Side-chain requirements of a minibinder against biogenesis of lysosome-related organelles complex 1 subunit 5

The site on this arthropod protein poses a problem of mixed chemistry: its helices expose a long strip of nonpolar side chains interrupted by acidic ones. A binder must cover the strip while accommodating those charges. The starting design has 91 residues and two helices joined by a loop. All structures and binding changes described here are computed, and none has been checked by experiment.

Target sequence: MNSTLHQYLVEDAFKATDDVVNRIFNHKPFLEAEIRSMVKDFEEEPNKQCDLNQLVDGTYEKLKNIKDKQIDFIHNYCENDLVPLEQKIDRIETKMQNLLSIEQTKEDERKVKIDQFITKQNEGLAQFLQNMERRINEIDSSYEQAREQIHQKYNKKIYEK

Starting binder: MDIEELLKEIIEILKEIKELLKLLRELFKDIAKALKKLKKPDDDPEDIIDDIKFIIKGPKEDIEKVKKIPELVVELKELVKELKEILEEKE

Predicted complex (target, then binder):
Amino acid sequence: MNSTLHQYLVEDAFKATDDVVNRIFNHKPFLEAEIRSMVKDFEEEPNKQCDLNQLVDGTYEKLKNIKDKQIDFIHNYCENDLVPLEQKIDRIETKMQNLLSIEQTKEDERKVKIDQFITKQNEGLAQFLQNMERRINEIDSSYEQAREQIHQKYNKKIYEK
Amino acid sequence: MDIEELLKEIIEILKEIKELLKLLRELFKDIAKALKKLKKPDDDPEDIIDDIKFIIKGPKEDIEKVKKIPELVVELKELVKELKEILEEKE
């Protein structure tokens, strides 16, 4: 009864952790096999037919072995797999931050160039329209001037008469 | 999705994965600490059961959080694939 309960609880914790680790990074098969071996050791210890005294002594030795084995696994896994993985994720994040910065800078530069182009085109168009208006006014003034000169010349010469 | 939005989403997923990996490492440290407390079998059986319960039940909420890591990794791989395709098209 107690053996079955702790087998389930230990197995569930390691299975959940193992599933997460395996899916993330395709961890080494020998580490996966070691975790499964630890779970199997827990499952088999309480179910073996043993003399009661032998069971008590054997259970102590197996618990000691399981404790040392699991602690060694945890230490090795944290230092040799998890810490380097955290460092790799950090390096990838840094690279993505740099790419984002470059992309934002390129977009900002493009927007400035487009605004400058539009402003220059609008100024050019305004200048053109102003010059056209000035030329039209000059032509109109020249016609008015020419018409007035002809009118004065014609009146003065003939009929003032 | 444009490249800037894609990069922002990738960065947020990477940050979340990193925080969950730190949580996973703390979970392992807590399990190792509980295992060091494991007593001889000739002690009271309830003490042995309590040590095992602490190993498994202690950080239940944290275990649920780290179970998100596989989903985040799948999402990250899909976004990185999309980013690679966009960058290759621009070349």
């Amino acid at each position: 009864m107690n053996s079955t309960l702790h087998q389930y609880l230990v197995e569930d914790a390691f299975k959940a952790t193992d599933d997460v680790v395996n899916r993330i990074f395709n961890h080494k098969p020998f580490l996966e096999a070691e975790i499964r071996s630890m779970v199997k050791d827990f499952e088999e210890e309480p179910n073996k037919q043993c003399d009661l005294n032998q069971l008590v002594d054997g259970t102590y030795e197996k618990l000691k072995n399981i404790k040392d084995k699991q602690i060694d696994f945890i230490h090795n896994y944290c230092e040799n797999d998890l810490v380097p993985l955290e460092q790799k994720i950090d390096r990838i994040e840094t690279k993505m931050q740099n790419l984002l910065s470059i992309e934002q800078t390129k977009e900002d530069e493009r927007k400035v160039k487009i605004d400058q182009f539009i402003t220059k085109q609008n100024e050019g168009l305004a200048q053109f329209l102003q010059n056209m208006e000035r030329r039209i006014n000059e032509i109109d003034s020249s016609y008015e001037q020419a018409r007035e000169q002809i009118h004065q010349k014609y009146n003065k010469k003939i009929y003032e008469k | 999705m444009d490249i800037e939005e894609l990069l922002k989403e990738i960065i947020e997923i990477l940050k979340e994965i990193k925080e969950l990996l730190k949580l996973l490492r703390e979970l392992f440290k807590d399990i190792a600490k509980a295992l060091k407390k494991l007593k001889k079998p000739d002690d009271d059986p309830e003490d042995i059961i309590d040590d095992i319960k602490f190993i498994i039940k202690g950080p239940k909420e944290d275990i649920e959080k780290v179970k998100k890591i596989p989903e985040l990794v799948v999402e990250l791989k899909e976004l990185v694939k999309e980013l690679k395709e966009i960058l290759e098209e621009k070349e």

Variant 1. With I17R, L21A and K36L, predicted binding gets much worse. In the starting design, helix 1 residue Leu21 packs against target Leu85 and Glu86, Ile17 has no stable partner, and Lys36 grazes target Lys67 and Ile71. The variant cannot be placed reliably on the target, so no single mutation can be blamed. The starting design remains the running best.

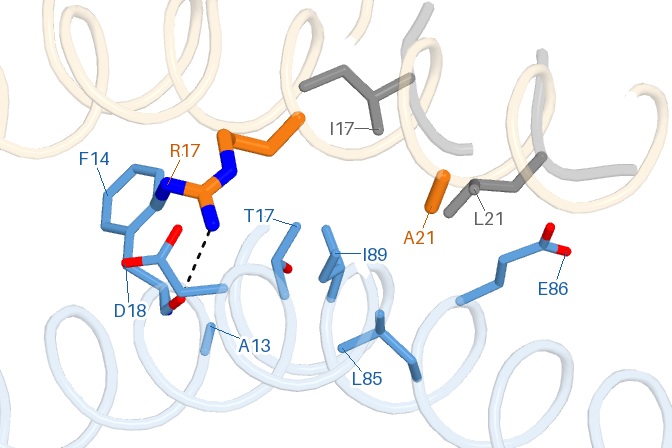
L21A and I17R near target Leu85, Glu86 and Ile89, with old side chains gray, new ones orange and target residues blue. Throughout, dashed lines are the polar contacts of just the one model drawn; the text counts only contacts that most of the models share.

Variant 2. The V74L variant should bind about as well as the running best. The pose moves, but this helix 2 position makes no lasting target contact as either valine or leucine, so the extra carbon apparently finds nothing to cover. Val74 stays.

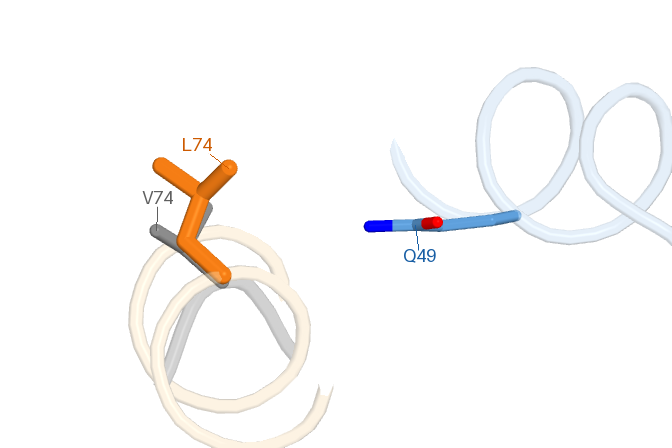
V74L near target Gln49, with the old binder superimposed on the new pose.

Variant 3. Following E4I, the complex shows improved predicted binding. Near the start of helix 1, Glu4 packs against target Leu100 and Gln104 and hydrogen-bonds to the latter. Ile4 gives up that bond but extends the packing to target Glu103 and Glu107. Removing a negative charge beside these glutamates plausibly helps. Elsewhere, binder Leu24, Pro70 and Val73 gain contacts with target Ile24, Val21 and Thr17, respectively. E4I is carried forward.

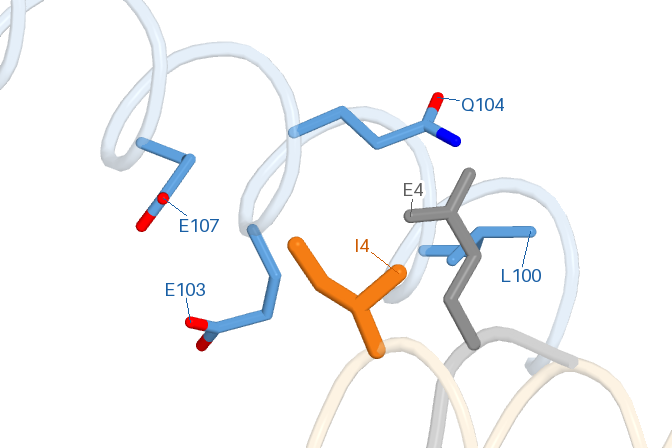
E4I with target Leu100, Glu103, Gln104 and Glu107.

Variant 4. Together, L14M, K18R and K36W are predicted to hurt binding. All lie in helix 1. Met14 keeps the leucine's contacts with target Ile92 and Glu93 but loses Ile89. Arg18 reproduces the salt bridges to target Asp90 and Glu93, and Trp36, like the lysine, rests on target Ile71. The pose shifts, separating binder Phe28, Leu35 and Pro41 from target Ile74, Lys67 and Tyr60. Thinner packing may explain the decline, and none of the mutations is kept.

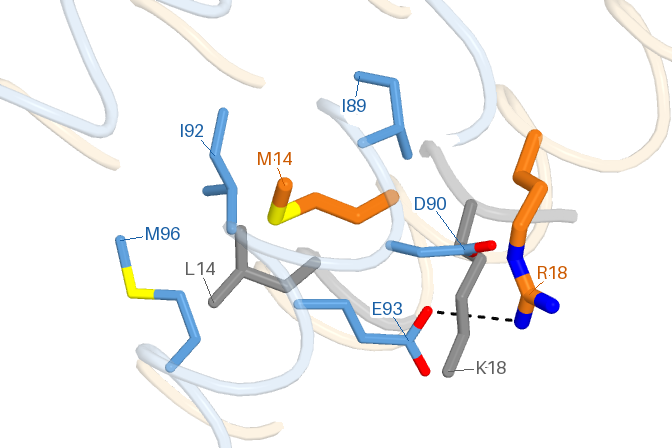
L14M and K18R with target Ile89, Asp90, Ile92 and Glu93.

Variant 5. The predicted effect of L21I with I31L is neutral. Ile21 holds target Leu85 but releases Glu86, while position 31, further along helix 1, packs against target Ile74 as either isomer. In the shifted pose, binder Lys22 forms a salt bridge with target Glu86, whereas helix 2 loses contacts with target Phe14 and Val21. These changes may cancel, and the running best stands.

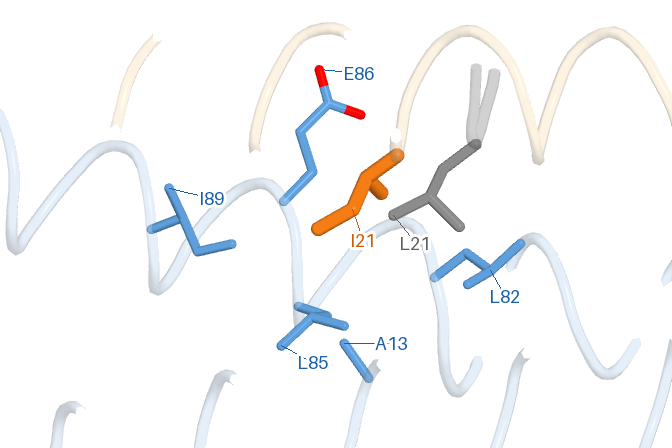
L21I with target Leu82, Leu85, Glu86 and Ile89.

Variant 6. Versus the running best, the combination of I4P and K18R is expected to bind worse. Pro4 only brushes target Leu100 and Glu103, giving up the isoleucine's broader packing. Arg18 retains the salt bridges to target Asp90 and Glu93. The visible loss is at position 4, but this pair cannot show which mutation is responsible. Both are dropped.

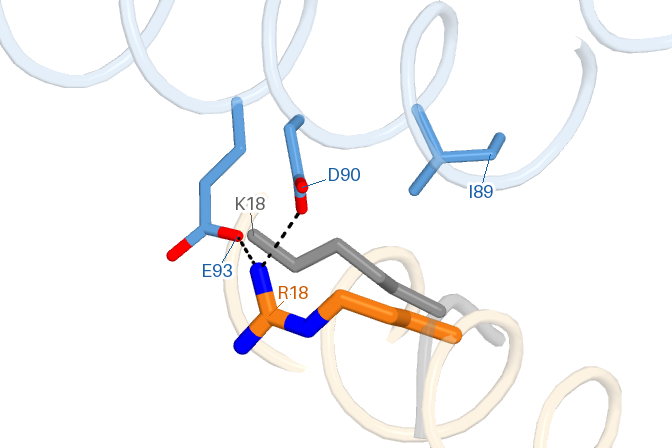
K18R with target Ile89, Asp90 and Glu93, the old binder superimposed on the new pose.

Variant 7. With L21F, L24G and K77S, modelled binding gets worse. Phe21 adds target Leu82 and Ile89 to the leucine's contacts, but Gly24 abandons target Ile24 and Leu82. In helix 2, Ser77 exchanges packing on target Phe14 for a hydrogen bond to target His6 as the pose shifts. The lost packing, and glycine's poor helix propensity, may outweigh the larger ring's reach. The variant is discarded.

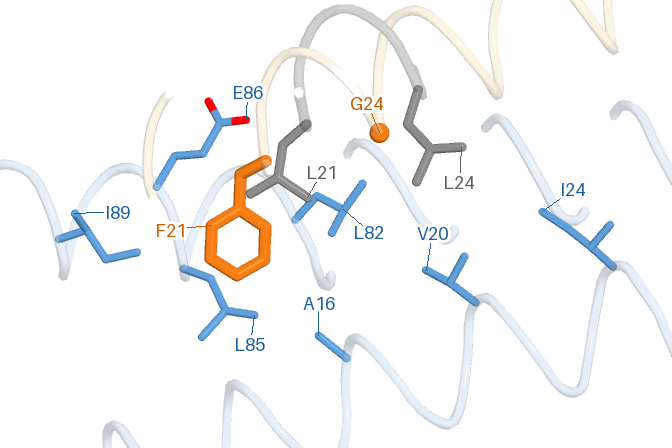
L21F and L24G with target Ile24, Leu82, Leu85, Glu86 and Ile89.

Variant 8. The variant with L21S and K90P should bind about as tightly as the running best. Ser21 loses target Leu85 but hydrogen-bonds to target Glu86, which may compensate. At the end of helix 2, Pro90 forfeits the lysine's salt bridge to target Glu103. A large nonpolar residue thus seems dispensable at position 21. Neither mutation is adopted.

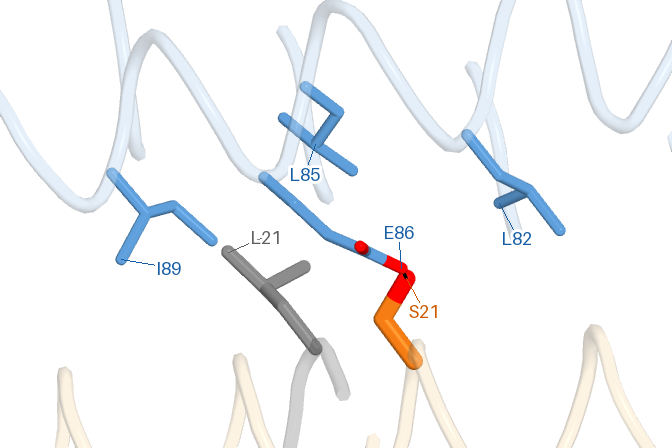
L21S with target Leu82, Leu85, Glu86 and Ile89.

Variant 9. Following K29F, L38I and I69E, the complex shows severely impaired predicted binding. In the loop, Leu38 packs against target Leu63, whereas Ile38 merely skims target Lys67. Phe29 in helix 1 and Glu69 in helix 2 lose their predecessors' faint contacts with target Ile74 and Thr17. The pose moves, and binder Leu35, Pro70 and Val73 also lose partners. A carboxylate facing a largely nonpolar surface could contribute, but its effect is not isolated. All three are rejected.

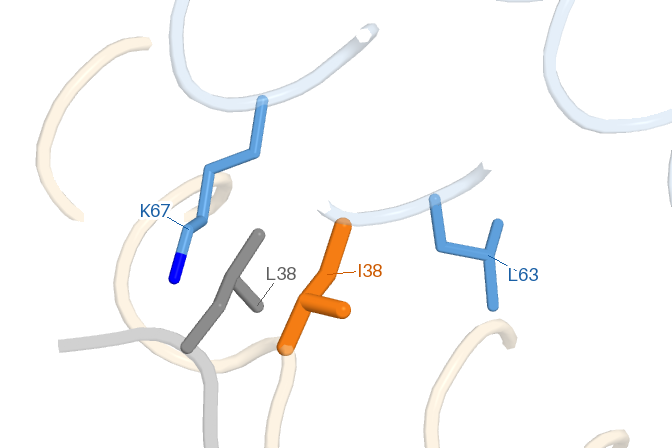
L38I with target Leu63 and Lys67.

Variant 10. The P70L and K77R pair is predicted to help binding. Within helix 2, Leu70 touches target Val21 more lightly than the proline does, and Arg77 preserves the lysine's packing on target Phe14. The pose shifts: binder Ile17 and Ile55 reach target Ile89 and Leu63, while some other contacts lapse. Local contacts do not explain the gain, though replacing a proline may regularize the helix. Both mutations enter the running best.

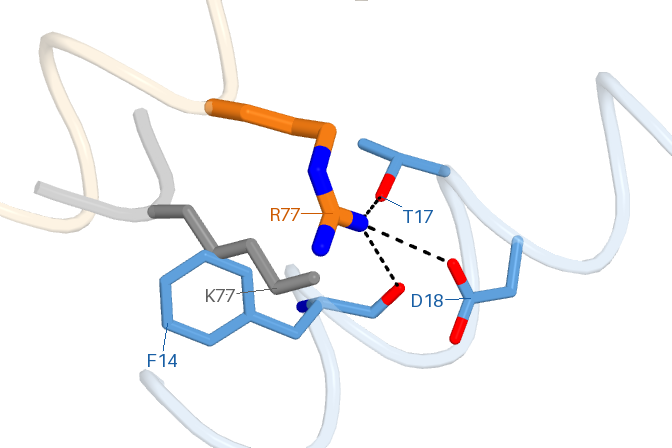
K77R with target Phe14, Thr17 and Asp18.

Variant 11. The computed effect of F28L with K90R is unfavorable for binding. In helix 1, Phe28 lies against target Ile74, Tyr77, Cys78 and Leu82; Leu28 trades Leu82 for target Ile24. Arg90 makes a salt bridge to target Glu103 that the lysine lacks in this background, while binder Ile17 leaves target Ile89. These exchanges offer no clear cause, and the pair is not retained.

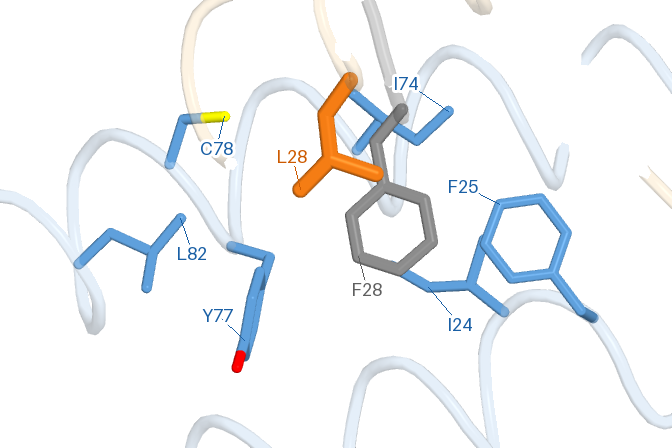
F28L with target Ile24, Ile74, Tyr77, Cys78 and Leu82, the old binder superimposed on the new pose.

Variant 12. Versus the running best, F28Q is predicted to bind about equally well. Gln28 keeps target Tyr77 and Cys78 but loses Ile74 and Leu82, and the backbone of binder Lys40 gains a hydrogen bond to target Tyr60. An aromatic ring appears unnecessary here, so its loss alone is unlikely to explain variant 11. Phe28 stays.

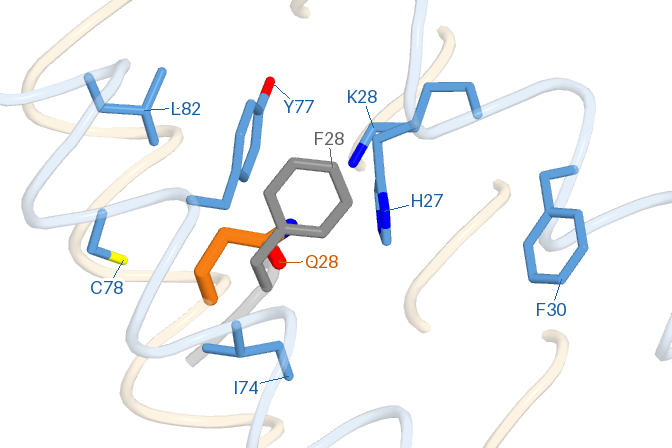
F28Q with target Ile74, Tyr77, Cys78 and Leu82.

Variant 13. With L24K, V80L and K84R, predicted binding gets better. Lys24 retains the leucine's contact with target Leu82 and adds Tyr77. In helix 2, Leu80 moves from the valine's partner, target Val10, to Ala13 and Phe14. Arg84 packs against target Val10 and Phe14, where the lysine has no stable contact. Binder Pro59 and Val66 also gain target Ile35 and Phe25. Longer side chains plausibly cover the target's first helix better, although the credit cannot be divided. All three are carried forward.

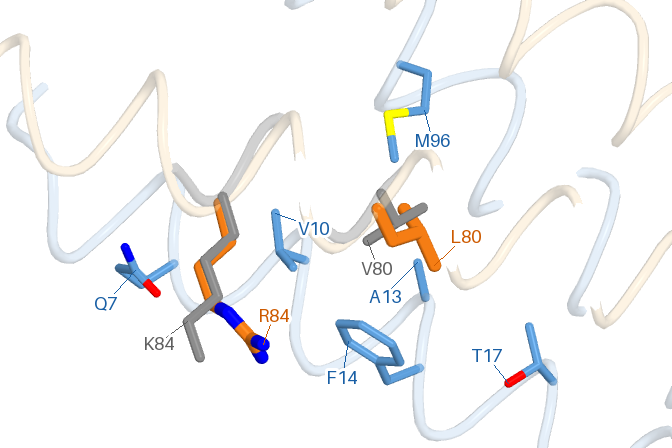
V80L and K84R with target Val10, Ala13 and Phe14.

Variant 14. The P45S variant should bind about as well as the running best. Early in helix 2, Pro45 only grazes target Asn53 and Val56. Ser45 has no persistent contact, and binder Ile48 leaves target Val56, suggesting that this edge contributes little. Pro45 stays.

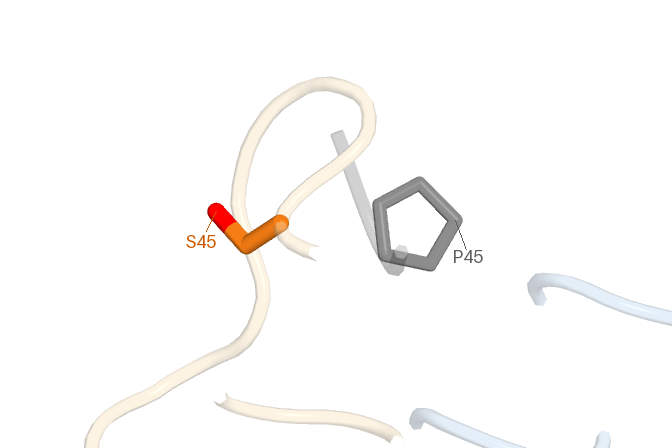
P45S, with the old binder superimposed on the new pose and no target residue near enough to draw.

Variant 15. Following I4P alone, the complex shows essentially unchanged predicted binding. Proline again replaces the isoleucine's packing with light contact to target Leu100 and Glu103. The benefit of E4I may therefore owe more to removing the acid than to added packing. Suspicion for variant 6 moves toward K18R, though the backgrounds differ. Ile4 stays.

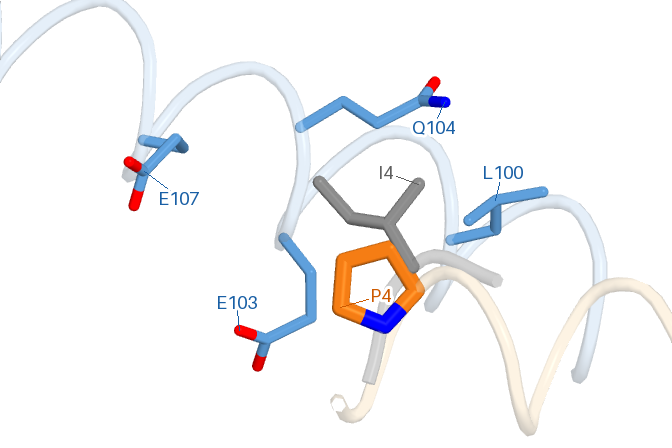
I4P with target Leu100, Glu103, Gln104 and Glu107.

Variant 16. The K90A mutation is predicted to be neutral for binding. Lys90 forms a salt bridge with target Glu103 in this background, and alanine removes it without replacement. As variant 8 also suggests, this terminal ion pair seems to be worth little, perhaps because water competes for it. Lys90 stays.

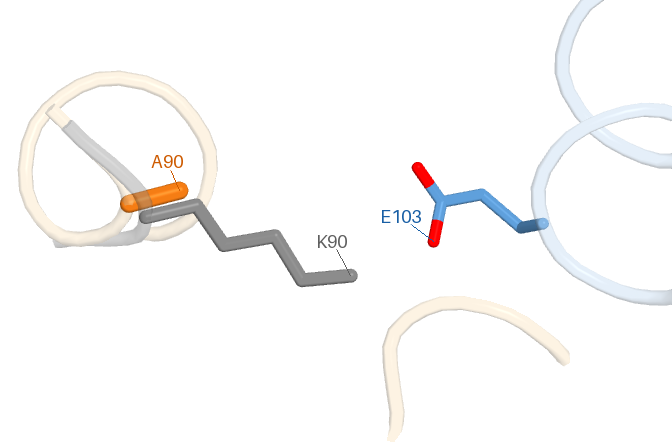
K90A with target Glu103.

Variant 17. The modelled effect of L70W, R77I and R84K is neutral for binding. Trp70 keeps target Phe25 and swaps Ile24 for Val21. Ile77 still packs against target Thr17 but loses the arginine's hydrogen bond to it, the salt bridge to target Asp18 and the contact with Phe14. Lys84 holds target Val10 but also releases Phe14. The contacts do not explain this tolerance, and the running best is unchanged.

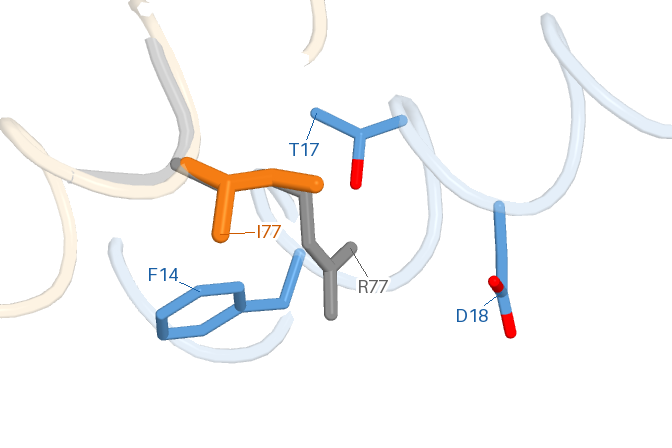
R77I with target Phe14, Thr17 and Asp18.

The best design overall is variant 13, carrying E4I, L24K, P70L, K77R, V80L and K84R. Its interface is modelled with confidence, and it is predicted to bind far better than the starting design.

Final binder: MDIIELLKEIIEILKEIKELLKLKRELFKDIAKALKKLKKPDDDPEDIIDDIKFIIKGPKEDIEKVKKILELVVELRELLKELREILEEKE

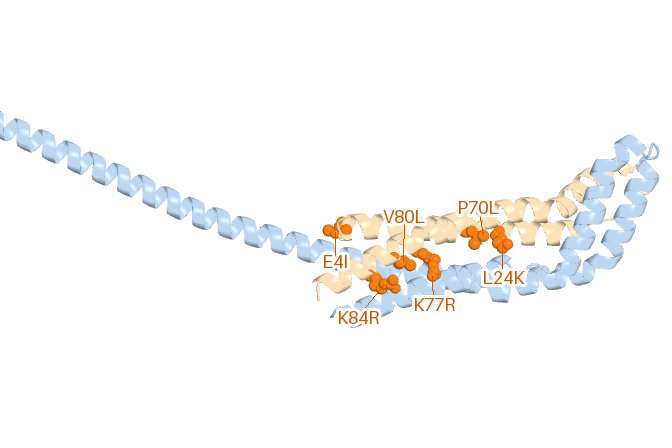
The final complex, with the target pale blue, the binder pale orange and side chains that differ from the start as orange spheres.

The predictions favor continuous, mainly nonpolar coverage by both helices. In helix 1, aliphatic residues at binder positions 7, 10, 11, 14 and 17 follow the target from Leu100 to Ile89, while Lys18 pairs with target Asp90 and Glu93, and Arg25 with target Glu86. Position 4 favors an uncharged residue over glutamate. Binder Leu38 covers target Leu63, and isoleucines 52 and 56 meet target Phe42, although many of these contacts are never varied alone.

Further along helix 2, the favored combination has leucines at 70 and 80 and arginines at 77 and 84, covering the target from Val10 to Phe25, with Lys24 of helix 1 against target Tyr77. Neither arginine appears indispensable. Binder positions 21 and 28 accept certain polar residues, and 45, 74 and 90 seem to matter little. The predictions argue for caution with arginine at 17 or 18, glycine at 24, isoleucine at 38 and glutamate at 69, though each appears only alongside other mutations in variants with weaker computed binding.